# Designing a minibinder for a YbaB/EbfC protein

The target is a YbaB/EbfC DNA-binding family protein from Actinomycetes.

Target sequence: MSAGGLLDPDGAMEQVAEWRGRIERMAAETQAMSDRLQELRMSAADPNGLCEVTVDASGALVDLRLGQRIQRVAPDVVARTIMSTMREAKARLAERSREVIEETMPGSPTGRAIAERVRERLNEPGPAPDHTSDQGPDQPRDRW

Starting binder: DEFLELEFFSPEDLELIYKEAFKEFLRENGIYDVSDEAIALIVEVFEEFFDDDEGEDDDELREKLEKLKEIFKNQGEDDLVKFVENLLERLD

Predicted complex (target, then binder):
């Protein structure tokens, strides 16, 4: 019985072709998963009816709707509500992304690692504000 | 904004996926003891290796296989050296 395998004296061109074909199939499957994930959109609304936010697969804000109730709250409350609603939308997106990855790569430790990295990327706050704590009344002094 | 730069998968994510695929290929060929660093090198070399057209002649393929053999030899990957030597032998 002749053995197939890595040390088989078969032709080198056939072995290279097998490697190429395997890599091409993996690349195509990865691209298909990426395309599906990239189509995801997720919306969230705050509990007080101030806003509704929609994010795309990268976590970018692609729609923001404000309700008339914003006229009865301070603008900084509206801003904070929008930001917290974006975080909720991103959390929902991360969970949906995890579900899609698990469906495509069931039981895969690699799939779970990728899903966790996606969650961290989507839920990571922006770069830590380094000097926003020093926002005191610095502006209206002698600015030109 | 190219489609492979659709940015859902970071380069690090793609590296994890490729490494797992190569490990599985090597296991199917009876090689189980390959370091993560050697796997990453294989991926890097194979990206360069697959950039060429299929019309590449035997002399060009031989040159690339000799380069790959020297890399594996320098890393102490004896089983992979034997694998490449077997491929080189079949080119003749």
């Amino acid at each position: 019985m002749s053995a197939g395998g890595l040390l088989d004296p078969d032709g080198a061109m056939e072995q290279v072709a097998e490697w190429r074909g395997r890599i091409e199939r993996m690349a195509a499957e990865t691209q298909a998963m990426s395309d599906r994930l990239q189509e995801l959109r997720m919306s969230a609304a705050d509990p007080n009816g101030l806003c509704e936010v929609t994010v795309d697969a990268s976590g970018a804000l692609v729609d923001l709707r404000l309700g008339q109730r914003i006229q009865r709250v301070a603008p900084d409350v509206v801003a904070r509500t929008i930001m917290s609603t974006m975080r909720e939308a991103k959390a929902r997106l991360a969970e949906r992304s995890r579900e899609v990855i698990e469906e495509t790569m069931p039981g895969s430790p690699t799939g779970r690692a990728i899903a966790e990295r996606v969650r961290e990327r989507l839920n990571e706050p922006g770069p830590a504000p380094d000097h926003t704590s020093d926002q005191g009344p610095d502006q209206p002094r002698d600015r030109w | 904004d190219e489609f492979l730069e659709l940015e859902f998968f970071s380069p690090e994510d793609l590296e994890l996926i490729y490494k797992e695929a190569f490990k599985e290929f090597l296991r199917e060929n009876g090689i189980y003891d390959v370091s993560d660093e050697a796997i990453a090198l294989i991926v890097e070399v194979f990206e360069e290796f697959f950039d060429d057209d299929e019309g590449e002649d035997d002399d060009e393929l031989r040159e690339k296989l000799e380069k790959l053999k020297e890399i594996f030899k320098n890393q102490g990957e004896d089983d992979l050296v034997k694998f490449v030597e077997n491929l080189l032998e079949r080119l003749d």

Every structure and outcome here comes from computer prediction, not from a laboratory measurement.

## The N-terminal loop and helix 1

Design 1. Is a binder with F8L, I17V and F25V expected to keep, gain or lose binding against the reference, the best design so far? In the starting binder, Phe8 rests on target Leu37, Ala57 and Val118, Ile17 on target Met26 and Ile114, and Phe25 on target Glu18, Trp19 and Arg22.

Result: Likely to keep it, so the reference stays. Leu8 holds the old contacts and adds target Leu122, Val17 trades target Ile114 for Met105, and Val25 reaches only target Trp19. Gains and losses may cancel.

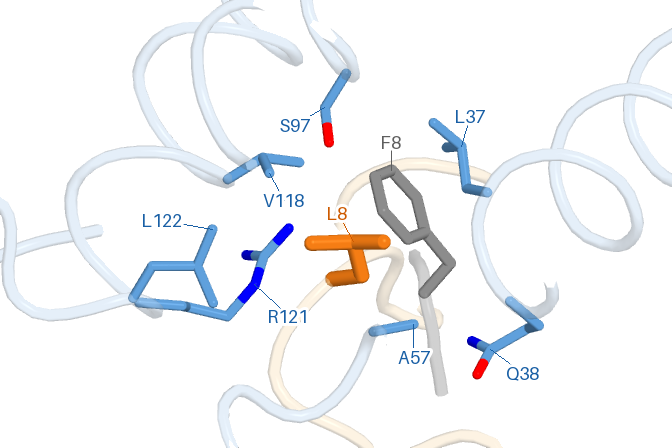
F8L near target Leu37, Ala57 and Val118, with the old side chain gray, the new one orange and target residues blue. Each close-up shows one of several predicted models, with close polar atoms joined by dashes; the discussion ignores those that don't recur across predictions.

Design 2. Say we engineer E12Y into the binder, whose Glu12 forms a salt bridge with target Arg117: gain, loss or no real change?

Result: A predicted gain, and E12Y joins the reference. Tyr12 has no lasting target contact, but binder Ile17 picks up target Met105, Phe25 picks up target Ile23, and Arg90 pairs with target Asp10. The benefit may be indirect, through a shift in how the binder sits.

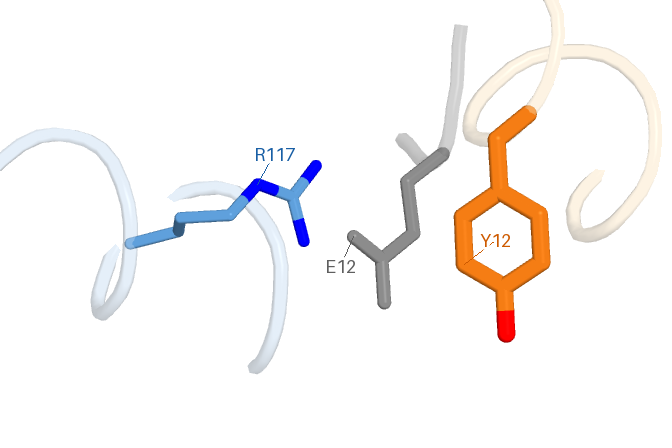
E12Y beside target Arg117.

## Around target Trp19 and Leu37

Design 3. Are F25L and F50M predicted to make a tighter or a looser binder than the reference? Binder Phe25 lies against target Trp19, Arg22 and Ile23, and Phe50 against target Val16, Ala17 and Arg20.

Result: Tighter, by prediction, and both changes carry forward. Leu25 keeps the same partners, while Met50 lies along target Arg20, Ile23 and Glu24. Binder Tyr12 now meets target Arg117, and Tyr18 replaces Ala21 on target Met26. Flexible nonpolar chains may fit this helix better than rings, though neither change is tested alone.

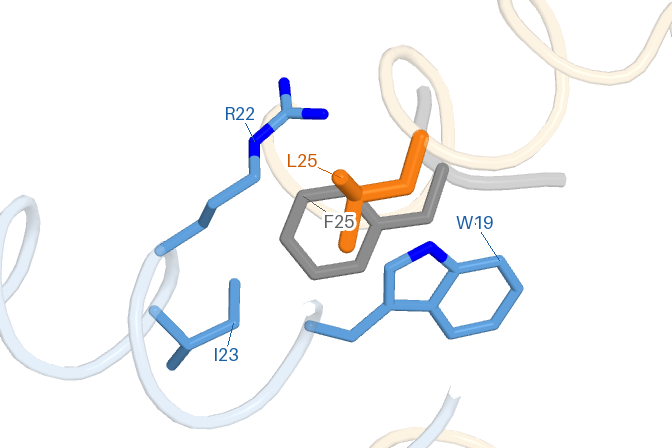
F25L among target Trp19, Arg22 and Ile23.

Design 4. Which way does predicted binding move with F8E, F46Y and K82I? Binder Phe8 touches target Leu37, Gln38, Ala57 and Val118, Phe46 touches target Val16, Trp19 and Arg20, and Lys82 touches target Leu7.

Result: Sharply downward in the prediction, and the reference stands. No reliable binding arrangement emerges. Putting a charge into the largely nonpolar site of Phe8 is a plausible cause, but either other change could contribute.

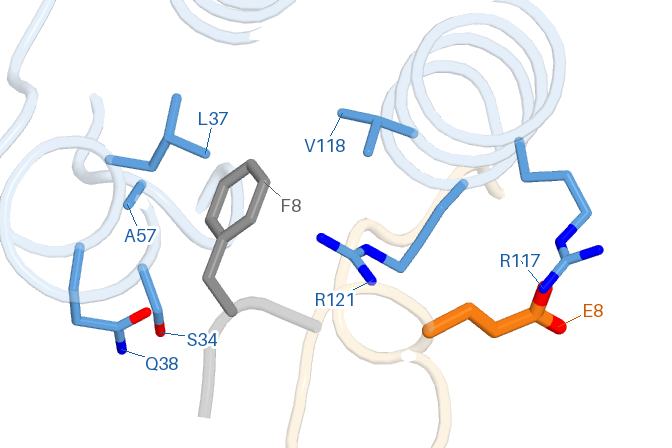
F8E near target Leu37, Ala57 and Val118, with the variant laid onto the earlier design's pose.

Design 5. Are N29W and M50D together favourable or unfavourable for modelled binding? Binder Asn29 grazes target Gln15 and Trp19, while Met50 covers target Arg20, Ile23 and Glu24.

Result: Predicted to be unfavourable, so both are dropped. Trp29 reaches target Leu6 and Trp19, and Asp50 forms a salt bridge with target Arg20. However, Asp50 leaves target Ile23 and Glu24, and binder Tyr18 and Leu25 also lose contacts. The new charge pair probably cannot repay the lost packing.

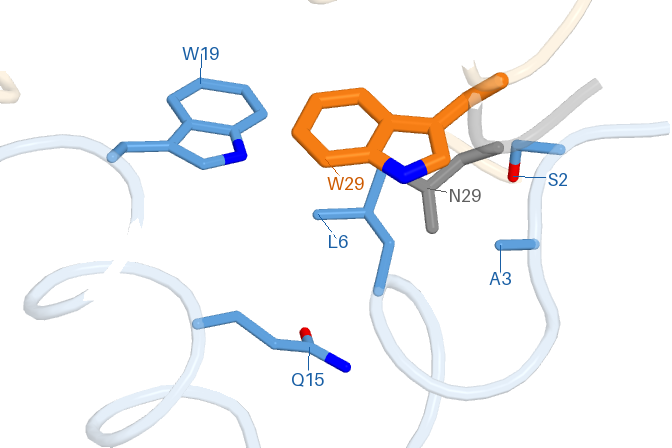
N29W near target Leu6, Gln15 and Trp19.

## Helix 1 and its neighbours

Design 6. Should we expect L16F, E20L, F83Y and L87F to keep, gain or lose binding? Binder Leu16 brushes target Thr110, and Glu20 rests against it. Binder Phe83 and Leu87 share target Ala12 and Val16, with Phe83 also on target Leu6 and Trp19.

Result: Likely to lose a great deal, and nothing is kept. The binder cannot be placed with confidence. Larger side chains may crowd the helix 4 contact, but four simultaneous changes leave the cause open.

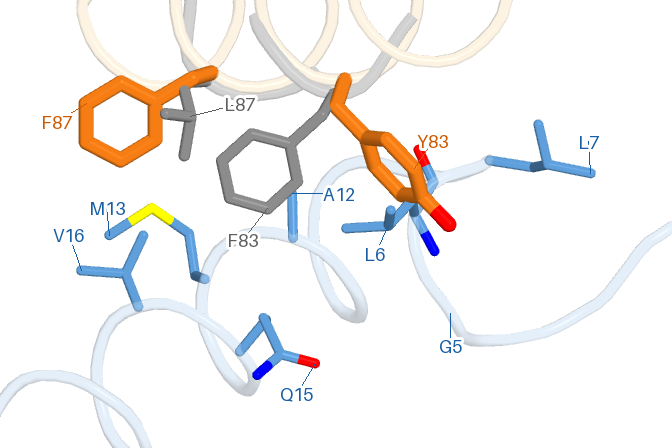
F83Y and L87F near target Leu6, Ala12 and Val16, with the variant laid onto the earlier design's pose.

Design 7. Suppose we introduce F22L, where binder Phe22 rests on target Ile23: gain, loss or no real change?

Result: A predicted loss, so Phe22 stays. Leu22 makes no consistent target contact, and binder Phe46 slips off target Val16, although Ala21 regains target Met26. The ring seems to supply reach, and perhaps support for neighbouring side chains, that leucine lacks.

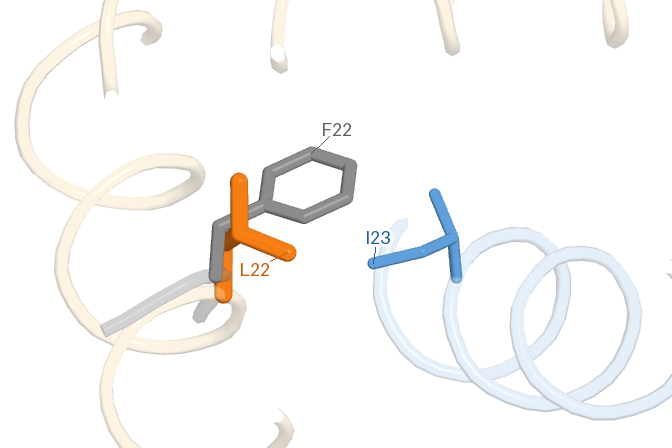
F22L beside target Ile23.

Design 8. Is the L16K variant expected to be tighter or looser than the reference? Binder Leu16 has only slight contact with target Thr110.

Result: Looser in the model, and the change is set aside. Lys16 likewise just skims target Thr110. Elsewhere, binder Tyr12 leaves target Arg117, Met50 leaves target Ile23, and Phe46 moves from target Val16 to Ile23. Leucine may help position the binder in a way its own contacts do not reveal.

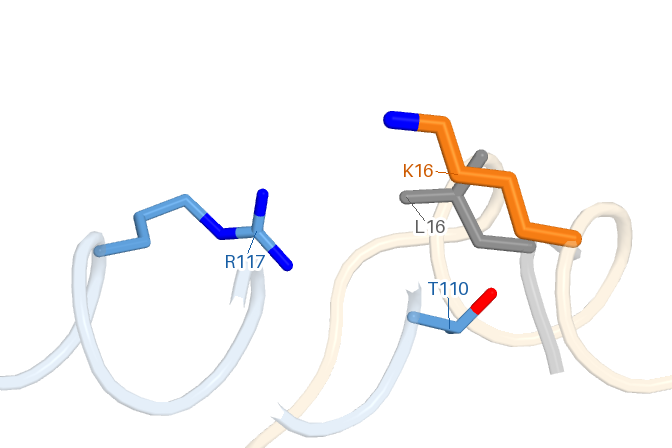
L16K with target Thr110 and Arg117.

## The centre and edges of the interface

Design 9. In which direction do F8T, L25W, M50T and D52Q take predicted binding? Binder Phe8 occupies the site around target Leu37, Leu25 and Met50 flank target Ile23, and Asp52 has no regular partner.

Result: Steeply downward, as computed, leaving the reference unchanged. No trustworthy complex is found. Threonine may be too small and polar to replace Phe8 or Met50, and Trp25 may be too bulky, but these effects cannot be separated.

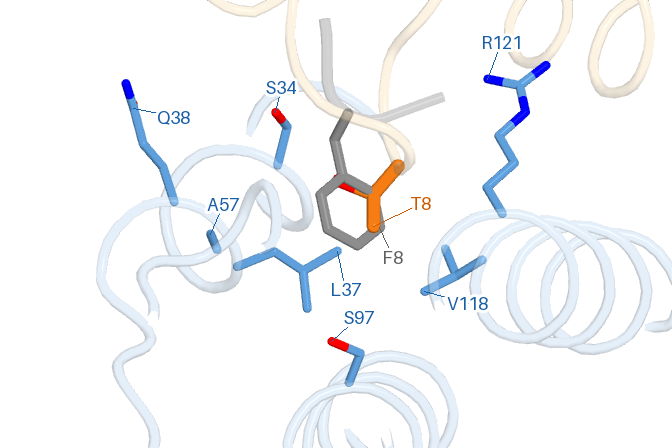
F8T near target Leu37, Ala57 and Val118.

Design 10. Is the combination F3E, E20T, E28N and R90G favourable or unfavourable? Binder Phe3 makes no stable target contact, Glu20 touches target Thr110, Glu28 pairs with target Arg22, and Arg90 lies on target Met13.

Result: Unfavourable by prediction, and none is retained. Glu3 stays unengaged and Thr20 hydrogen-bonds to target Thr110, but Asn28 gives up the salt bridge and Gly90 loses its partner. Binder Met50, Lys82 and Asn86 also shed contacts. Losing the charge pair and loosening helix 4 probably outweigh the new bond.

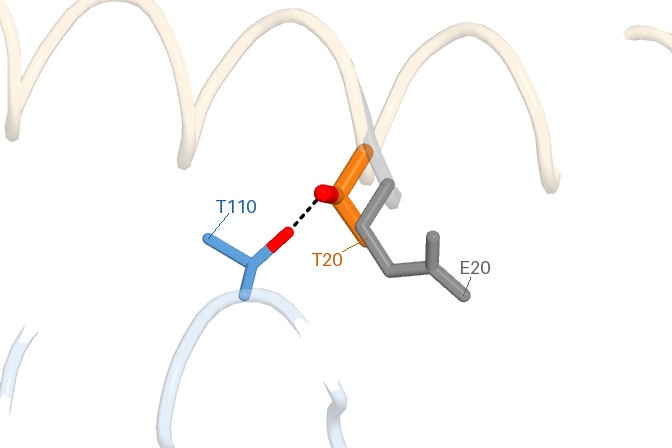
E20T beside target Thr110.

Design 11. Are D13F and F49K expected to keep, gain or lose binding? Binder Asp13 touches target Ile114 and forms a salt bridge with target Arg117, while Phe49 skirts target Val16 and Arg20.

Result: Likely to lose heavily, so both are discarded. The prediction settles on no dependable arrangement. Phe13 cannot form the salt bridge, and Lys49 would bring positive charge near target Arg20. Either could be responsible.

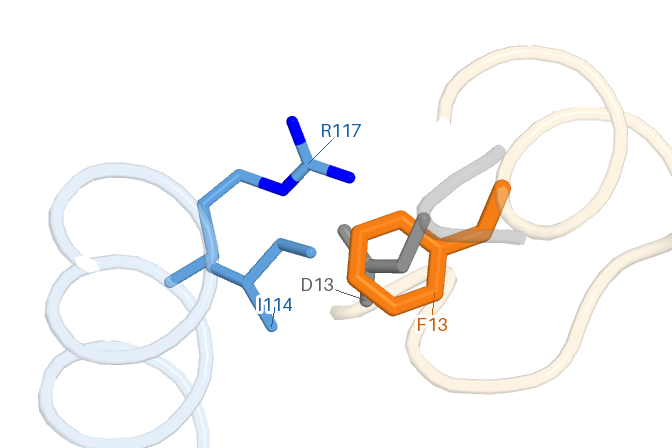
D13F near target Ile114 and Arg117, with the variant laid onto the earlier design's pose.

## The target-facing side of helix 1

Design 12. Say we make L16Y, replacing the binder leucine that grazes target Thr110: gain, loss or no real change?

Result: A large predicted loss, and Leu16 remains. Tyr16 meets target Ala113, binder Ala21 and Ile31 gain contacts, and Asp13 loses target Ile114. These shifts do not explain so large a drop. Together with L16K, it suggests that leucine serves the binder's fold or positioning.

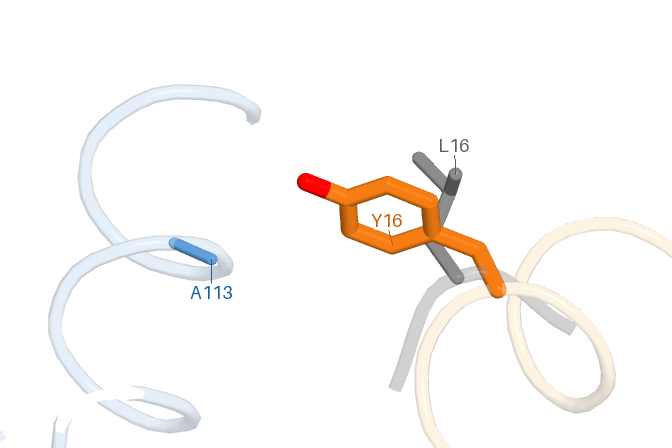
L16Y beside target Ala113, with the old binder laid onto the new pose.

Design 13. Compared with the reference, is the variant with A21V, F22K and F83Y predicted to bind more tightly or more loosely? Binder Ala21 lightly touches target Ile23 and Met26, Phe22 rests on target Ile23, and Phe83 meets target Leu6, Ala12, Val16 and Trp19.

Result: Far more loosely, by prediction, and all are dropped. The complex has no convincing pose. Lys22 removes a ring that design 7 suggests is useful, and Tyr83 adds a hydroxyl among nonpolar residues, though neither is isolated here.

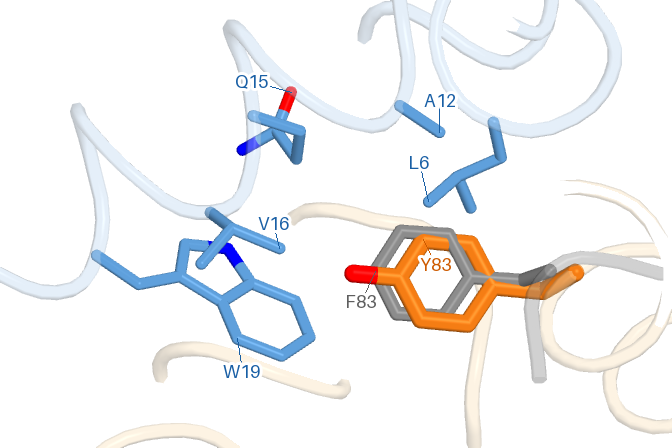
F83Y among target Leu6, Ala12, Val16 and Trp19.

Design 14. Where does computed binding go with L25A? Binder Leu25 spans target Trp19, Arg22 and Ile23.

Result: Downward in the prediction, so Leu25 stays. Ala25 reaches only target Trp19, and binder Phe46 loses target Val16. A methyl group probably fills too little space. Valine also reaches only target Trp19 in design 1, with no net cost, but it is larger and comes with other changes.

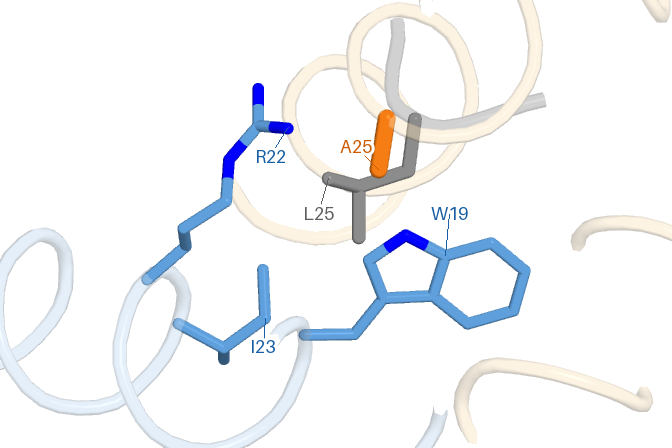
L25A with target Trp19, Arg22 and Ile23.

## Across the loop and helices

Design 15. Are L6N, R27E and N29K favourable or unfavourable? Binder Leu6 brushes target Gln38, Arg27 has no steady partner, and Asn29 skims target Gln15 and Trp19.

Result: Predicted to be favourable, and all three enter the reference. Asn6 hydrogen-bonds to target Gln31 and Ser34, while Lys29 hydrogen-bonds to target Gln15 and lies against Trp19. Glu27 remains unengaged. Turning marginal contacts into matched polar ones may explain the shared gain.

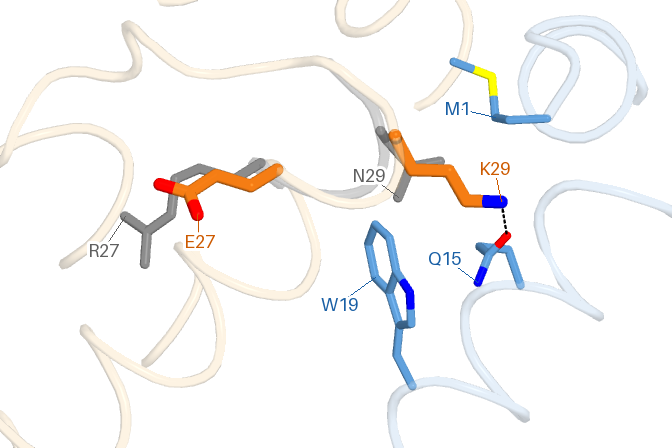
N29K and R27E, shown with target Met1, Gln15 and Trp19.

Design 16. Would L16S with L25W be expected to keep, gain or lose binding? Binder Leu16 sits at the fringe of target Thr110, and Leu25 covers target Trp19, Arg22 and Ile23.

Result: Likely to lose, so the reference holds. Ser16 settles on target Thr110, and Trp25 adds target Gln15 and Glu18 but leaves Ile23. The binder's loop shifts too: Asn6 loses target Gln31, and Phe8 exchanges target Leu37 and Gln38 for Ala57 and a backbone bond to Arg117. Either change may disturb the overall fit.

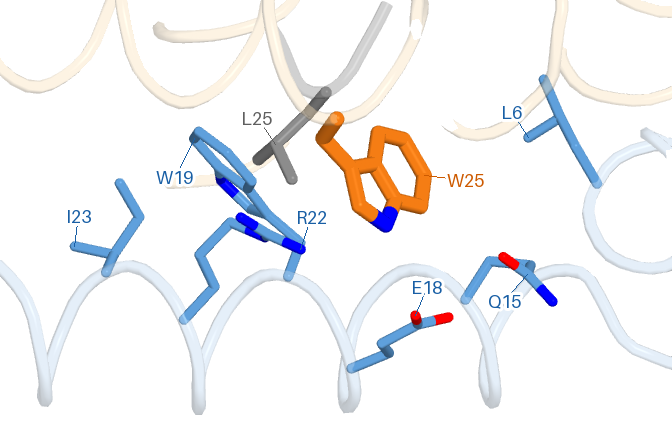
L25W near target Gln15, Glu18, Trp19, Arg22 and Ile23.

Design 17. Suppose we combine D13E, I17L, E47R and F83W: gain, loss or no real change? Binder Asp13 engages target Ile114 and Arg117, and Ile17 touches target Met26, Met105 and Ile114. Binder Glu47 has no lasting partner, while Phe83 meets target Leu6, Ala12, Val16 and Trp19.

Result: A predicted gain, and all four are kept. Glu13 preserves the salt bridge and also packs against target Arg117, Leu17 lies on target Met26 and Thr30, and Arg47 stays free. Trp83 retains all but target Val16. Binder Leu4 gains target Thr30 and Gln31, while Phe8, Phe9 and Ser10 each give up a contact. A subtle refitting may help, but no single change can take the credit.

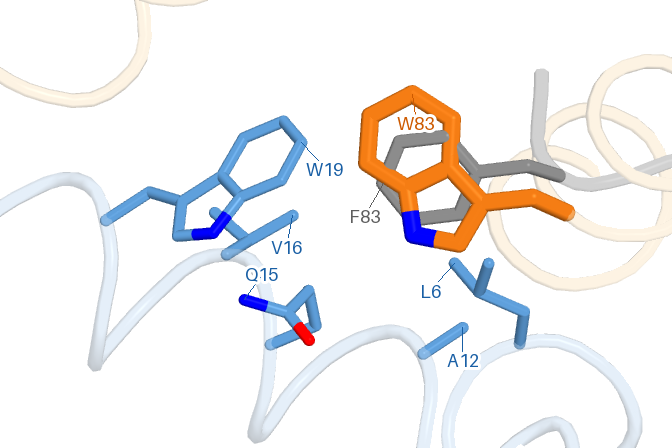
F83W among target Leu6, Ala12, Val16 and Trp19.

## What the target asks of a binder

Design 17 is the best overall, with a confidently modelled interface and far better predicted binding than the start. It carries L6N, E12Y, D13E, I17L, F25L, R27E, N29K, E47R, F50M and F83W.

Final binder: DEFLENEFFSPYELELLYKEAFKELLEEKGIYDVSDEAIALIVEVFREFMDDDEGEDDDELREKLEKLKEIFKNQGEDDLVKWVENLLERLD

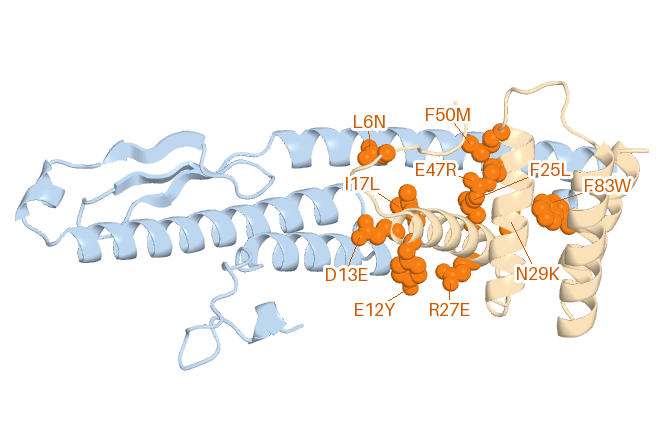
The final complex, with the target pale blue, the binder pale orange and side chains that differ from the start as orange spheres.

The predictions favor nonpolar packing along the target's helices. Binder Phe8 and Phe9 cover the region from target Thr30 to Gln38. Binder Phe22, Leu25, Phe46 and Met50 cover target Val16, Trp19 and Ile23, while Trp83 and Leu87 meet the patch around target Ala12. Single changes support a ring at binder position 22, more bulk than alanine at 25, leucine at 16 and tyrosine over glutamate at 12.

Around this core, the models favor matched polar partners: acidic binder residues at 13 and 28 for target Arg117 and Arg22, binder Arg90 for target Asp10, and hydrogen bonds from binder Asn6, Glu20 and Lys29. These preferences are less certain because they rest on combined changes.

The predictions argue against shrinking binder Phe22 or Leu25, and against replacing Leu16 despite its modest contact. More tentatively, they advise avoiding charged or small polar residues at binder positions 8 and 50, tryptophan at 25 and tyrosine at 83.